The target is a Spy/CpxP family protein refolding chaperone from unclassified Dysgonomonas.

Target sequence: MKKYLLLLILVIATFSVNAQQRKHGKKFDYEKFKKERADFIIKEVGLTNQEAKVFMPLCEELMRKKFELNRDVRKQSRDLNKKVNKTDRDYETVIDLSIENKAKEAQLEKEYYKRFKKVLSPQKIYKYQRAEMKFMKRTVKKD

Starting minibinder: MDASELFDLLFEKYKDEGEDFFVFYLMRYQQRYQEEQNAKAEAAEAAGDEEALEAVLEALEEFDDDLERVLRRLLAAQ

This is the structural model for those sequences.
């Protein structure tokens, strides 16, 4: 068992090393951020071990999908946003992309809220929403 | 410069890098905070509660200052 765990860690580290590294030093440690956020949410909400096992992957998946949606919209709009002399059609396209992104994000939130309700009470879902805000407030205040 | 411009600069600076995730998370935090404060302001206005309105304005100012400090540090980072 331990040798397979070490092999899995090595494979994960190999993929991380093969990712494009910055020349300027340490990259943002997404895994540390994710762990700190998860630990804070579990404690603040009072999630049981079984609740956390099911809920934390769900909310992390939602966060990732919202980020990727936002990043995709930014990529699509990049050349349009750089155009010096935009036409009315160019403005319409940018506006349409923004509206579509808001609609898609809202739909994701609705879908995941239905899944959240299968795991957590509404009270704990509300506490989760407050915990996210508290976590970010602490992060901003530290800096 | 307003926060919208700072976020645009940061997303360009960190495009396709892990820091754009943190910038995105800060942007979502700002949006939720503003929504909550706007709701408080609407409720205070409906109740004629000027003290609550002033508290909202003070909270937004403090929040904007804290957020701007973080965003500018991210812009200055090498």
């Amino acid at each position: 068992m331990k040798k397979y765990l070490l092999l899995l860690i090595l494979v994960i580290a190999t993929f991380s090393v093969n990712a494009q590294q910055r020349k300027h030093g340490k990259k943002f440690d997404y895994e540390k951020f994710k762990k700190e956020r998860a630990d804070f949410i579990i404690k603040e909400v009072g999630l049981t071990n079984q609740e956390a096992k099911v809920f934390m992957p769900l909310c992390e998946e939602l966060m990732r999908k919202k980020f990727e949606l936002n990043r995709d919209v930014r990529k699509q709009s990049r050349d349009l946003n750089k155009k010096v002399n935009k036409t009315d059609r160019d403005y319409e396209t940018v506006i349409d992309l923004s509206i579509e992104n808001k609609a898609k994000e809202a739909q994701l939130e609705k879908e995941y809220y239905k899944r959240f309700k299968k795991v957590l009470s509404p009270q704990k879902i509300y506490k989760y929403q407050r915990a996210e805000m508290k976590f970010m407030k602490r992060t901003v205040k530290k800096d | 410069m307003d926060a919208s411009e700072l976020f645009d600069l940061l997303f360009e600076k960190y495009k396709d890098e892990g820091e754009d995730f943190f910038v995105f998370y800060l942007m979502r935090y700002q949006q939720r905070y503003q929504e909550e404060q706007n709701a408080k302001a609407e409720a205070a206005e409906a109740a004629g509660d000027e003290e609550a309105l002033e508290a909202v304005l003070e909270a937004l100012e403090e929040f904007d200052d804290d957020l701007e400090r973080v965003l500018r540090r991210l812009l200055a980072a090498q």

Every structure and outcome here is a computed prediction, with no binding measurement behind it.

What happens when the binder takes F24I and L67E together? The predicted effect is strongly negative. F24, in the binder's second helix, lay against target K66, F67 and N70, while L67, in the third, only grazed target V140. The variant cannot be placed reliably on the target. Losing the ring or introducing a charge at a hydrophobic position could each be responsible.

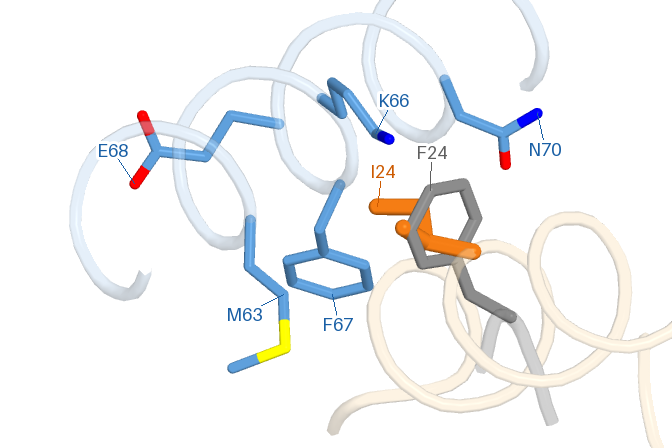
F24I on the earlier design's pose, near target K66, F67 and N70, with the old side chain gray, the new one orange and target residues blue. Here and below, any dashes link polar atoms that lie close in one sampled model; only those that persist from model to model count as bonds in the text.

How does the starting design respond to the shorter side chains of E12D and R32N? Here the predicted effect is negative. E12, in the first helix, formed a salt bridge with target K82, whereas D12 just brushes target R78. R32, in the second, paired with target E132 and hydrogen-bonded to the backbone of Q129, but N32 keeps only a contact with target M133. Lost reach may matter at either position.

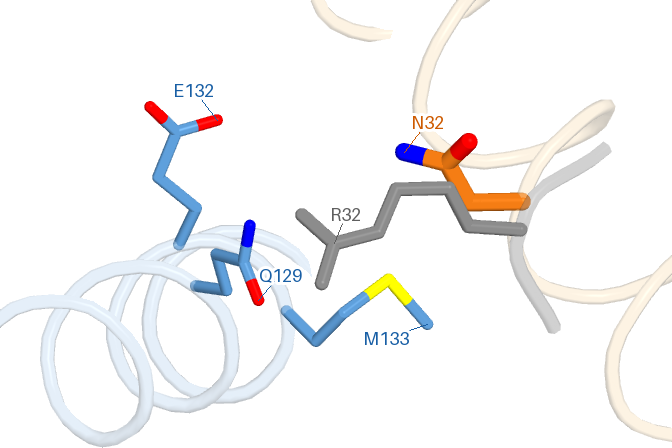
R32N beside target Q129, E132 and M133.

What about G18F with F24Q, both in the second helix? The pair has a strongly negative predicted effect, and no dependable complex emerges. G18 had little contact with target F28, and a ring there may not fit. Glutamine at 24 also puts a polar amide where an aromatic ring met target F67. The two explanations cannot be separated.

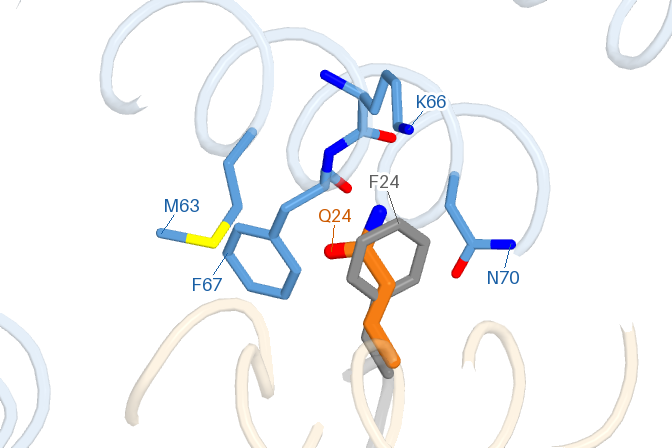
F24Q on the earlier design's pose, near target M63, K66, F67 and N70.

Does a larger ring, Y33W, make a difference? The predicted effect is neutral, so the starting design stays. Both side chains rest on target M133 from the second helix, and the extra surface of tryptophan finds no new partner.

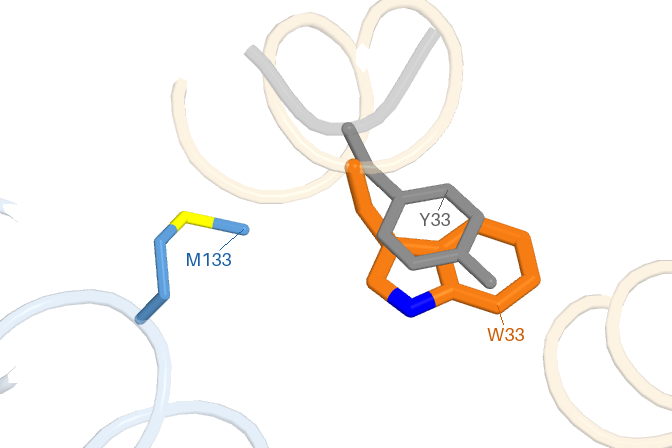
Y33W beside target M133.

What follows from combining D20T and L26K in that same helix? A large negative effect is predicted. D20 touched target F67 and formed a salt bridge with R71, while L26 sat against target M136. The variant has no trustworthy modelled position. Burying lysine's charge against methionine is a plausible cost, though neither substitution is tested alone.

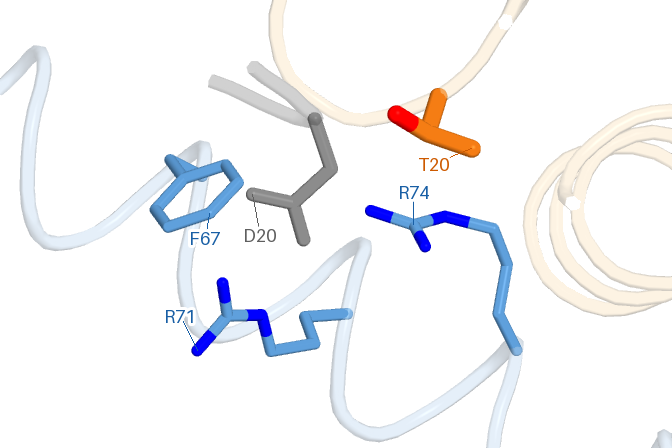
D20T on the earlier design's pose, near target F67, R71 and R74.

And R73N, alone in the third helix? Its predicted effect is negative. The arginine reached target D143 and hydrogen-bonded to its backbone, while the shorter asparagine holds no consistent contact. The binder shifts, bringing its S4 to target R78 but parting its F11 from target R74. The long side chain may help secure this end of the interface.

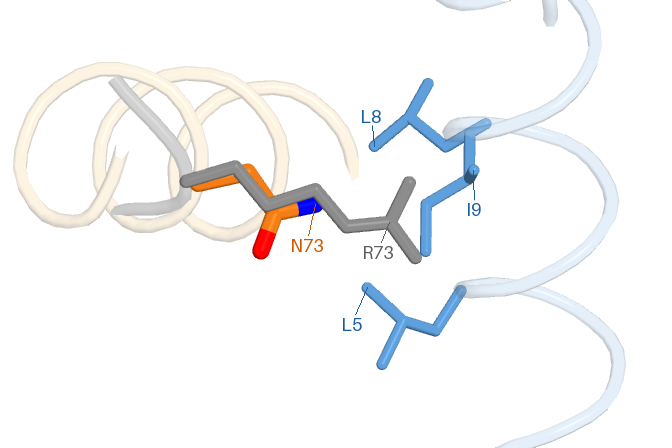
R73N with the old binder laid onto the new pose, showing target L5, L8 and I9.

How do F21W and R32Q fare together? For this variant the predicted effect is strongly negative. F21, in the second helix, nestled among target Y30, F33, M63 and F67. In a shifted pose, tryptophan keeps Y30 and F67 and gains K34, but loses the other two. Q32, like N32 earlier, gives up the arginine's bonds to target Q129 and E132. Either loss could contribute.

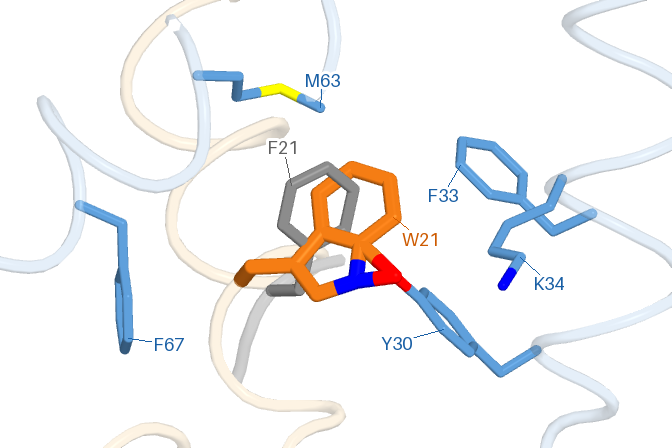
F21W with the old binder laid onto the new pose, among target Y30, F33, K34, M63 and F67.

Is there room for F22W? The prediction is a strongly negative effect. F22, also in the second helix, fitted against target F28, F33 and T139, and with tryptophan the complex can no longer be modelled with confidence. The fused rings are probably too wide for this spot.

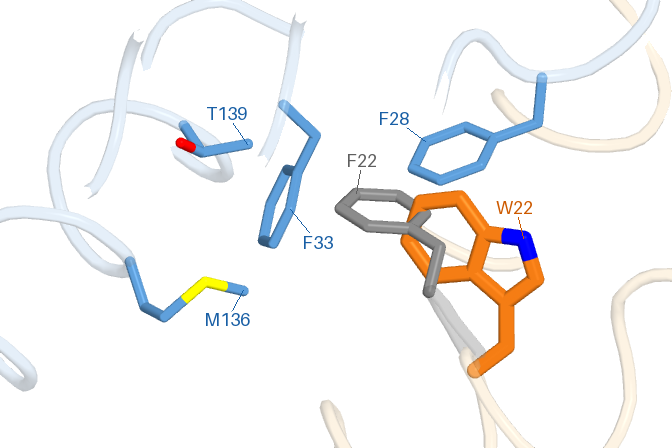
F22W on the earlier design's pose, near target F28, F33, M136 and T139.

What if D20G removes a side chain altogether? The predicted effect is positive, and this variant becomes the best design so far. Glycine gives up the salt bridge with target R71 and hardly meets F67. The binder settles differently, with its E12 pairing with target R78 and its K15 no longer close to the like charge of target K82. Removing the side chain may allow a better overall fit, although the contacts alone do not establish why.

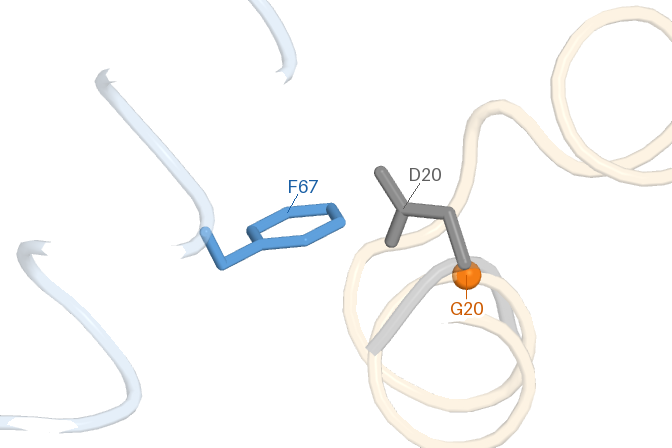
D20G with the old binder laid onto the new pose, beside target F67.

With G20 in place, what do E19T and A77E bring? Again a positive effect is predicted, and both are carried forward. T19, in the second helix, keeps the glutamate's contact with target F28. In the binder's tail, A77 touched target G25, whereas E77 lies along target K27 and hydrogen-bonds to the backbone of F28. That hold on a target loop may help, but the gain belongs to the pair.

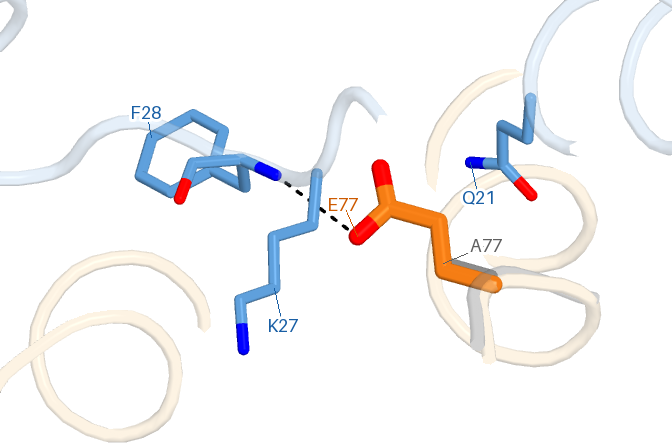
A77E with the old binder laid onto the new pose, near target Q21, K27 and F28.

What comes of F24Y with Y29L, both in the second helix? Against the best design so far, the predicted effect is strongly negative. Y24 retains target K66, F67 and N70 but loses M63. Y29 spanned target M133, M136, K137 and V140, while the smaller leucine reaches only the methionines. Reduced hydrophobic packing at one or both positions is a likely cause.

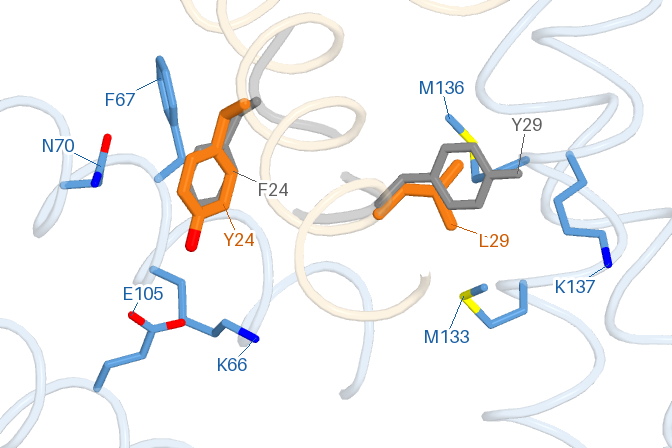
F24Y and Y29L with target K66, F67, N70, M133, M136 and K137.

Does removing a charge with K15M matter? The predicted effect is essentially nil, and the lysine stays. From the loop after the first helix, it only skimmed target F67 and R71, and methionine similarly skims R71 and K75. This position seems too peripheral for the swap to count.

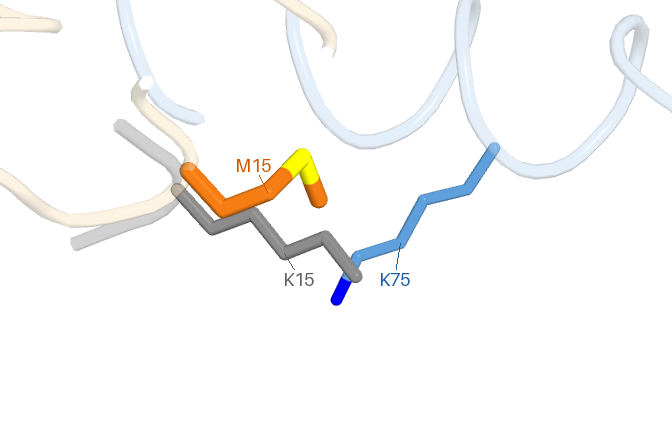
K15M near target K75.

How does R73Q compare with the best design so far? It carries a large negative predicted effect. The arginine was only lightly touching target D143, and glutamine meets target H24 instead as the binder shifts. So faint a contact hardly explains the size of the loss. Still, both neutral amides tried here fare worse and alter the pose, suggesting that arginine's charge or length matters.

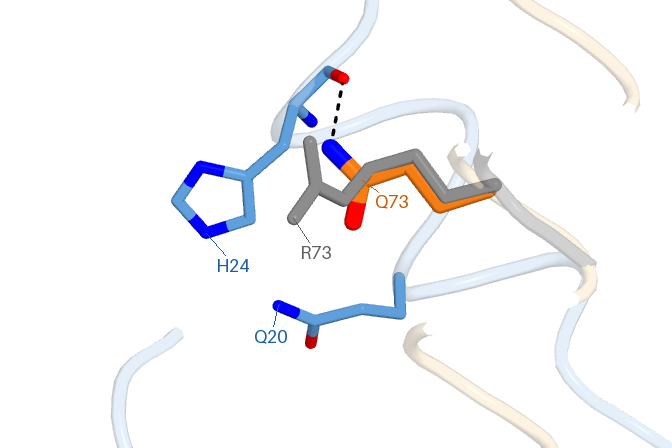
R73Q with the old binder laid onto the new pose, near target Q20 and H24.

What do F22Y and R28Q do in the second helix? Their predicted effect is positive, giving a new best design so far. Y22 preserves the contacts with target F28, F33 and T139 and adds a hydrogen bond to D143, without the width of tryptophan. Binder R28 had salt bridges with target E105 and E109 but sat near the positive K66. Q28 trades these for a hydrogen bond to K66 and contact with target M63. Either substitution, or both, may supply the gain.

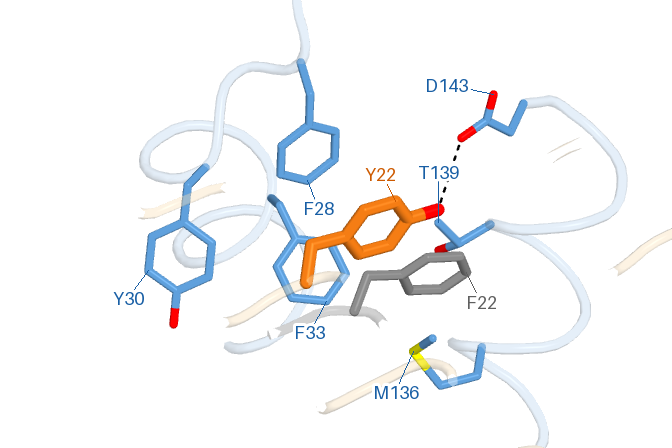
F22Y among target F28, Y30, F33, M136, T139 and D143.

What happens when F21E replaces a ring with an acid? The predicted effect is neutral, and phenylalanine is kept. By now binder F21 touches only target Y30 and F67, and glutamate reaches both too. Binder Y22 and Y25 also pick up contact with Y30, perhaps compensating for the missing ring.

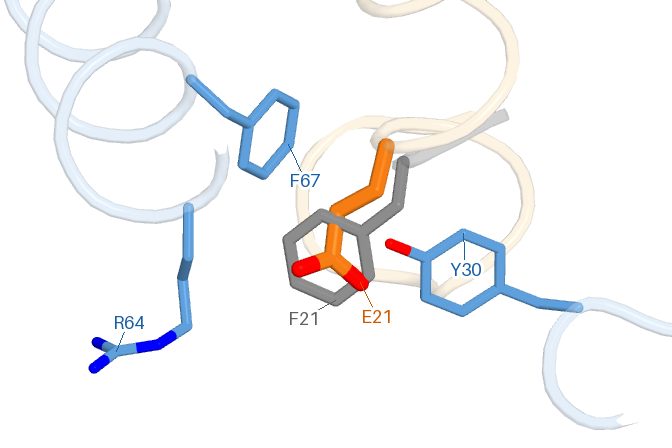
F21E near target Y30, R64 and F67.

And if F11K puts a charge in the first helix? Strongly negative is the prediction, with no reliable placement of the binder. F11 lay against target R74, and an aromatic face suits arginine's flat, positive group. Lysine would be expected to repel it, and may also weaken the binder's own packing.

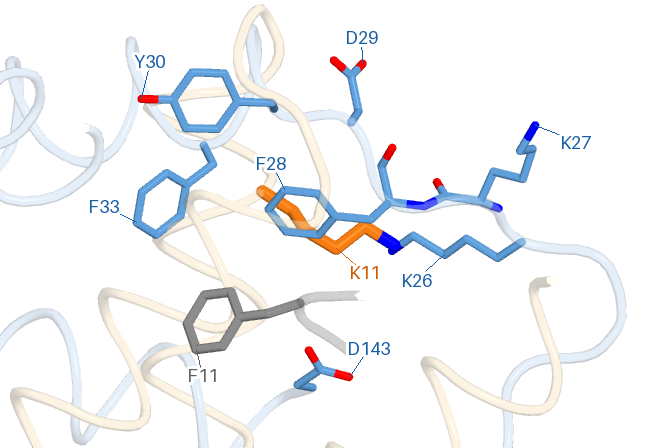
F11K on the earlier design's pose, with target K27, F28, Y30, F33 and D143 drawn.

What about D16S with F21Y? The predicted effect is negligible, and neither is adopted. D16, in the loop before the second helix, formed a salt bridge with target R71, which serine scarcely reaches. Y21 keeps target Y30 and F67 and adds R64. The changes may offset each other, or both may matter little.

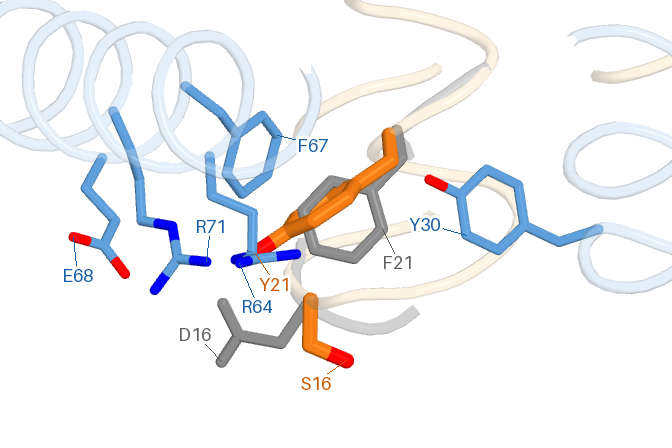
F21Y and D16S near target Y30, R64, F67, E68 and R71.

The best design overall carries E19T, D20G, F22Y, R28Q and A77E. It is predicted to be far better than the start, with a confidently modelled interface.

Final sequence: MDASELFDLLFEKYKDEGTGFYVFYLMQYQQRYQEEQNAKAEAAEAAGDEEALEAVLEALEEFDDDLERVLRRLLAEQ

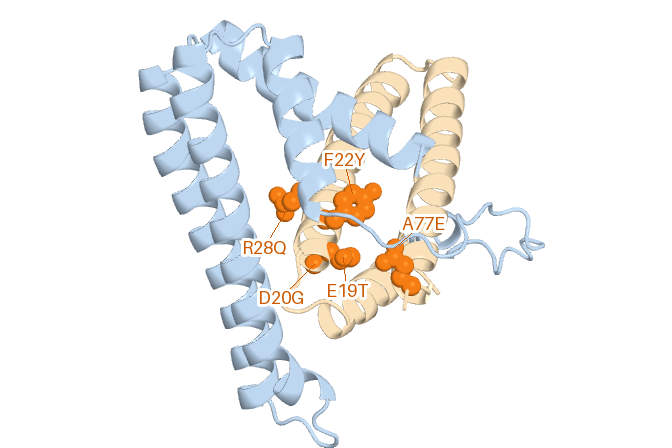
The final complex, with the target pale blue, the binder pale orange and side chains that differ from the start as orange spheres.

What, then, does this target want? The predictions favor a second helix rich in aromatic and hydrophobic side chains. Binder Y22 meets target F28, F33 and T139, F24 covers M63, K66 and F67, and Y25, L26 and Y29 gather around M136. They also favor keeping F11 against target R74, R73 near target D143, and R32 reaching target Q129 and E132. The support for F24, L26, Y29 and R32 comes from paired substitutions, and that for Y25 from contacts alone.

Glycine at binder position 20 is favored over aspartate, even at the cost of a salt bridge. T19 with E77, and Y22 with Q28, are favored as pairs. Positions 15 and 33 accept the swaps tried, and position 21 accepts glutamate or tyrosine in the later design. The predictions argue most clearly against tryptophan at 22, lysine at 11 and a neutral amide at 73.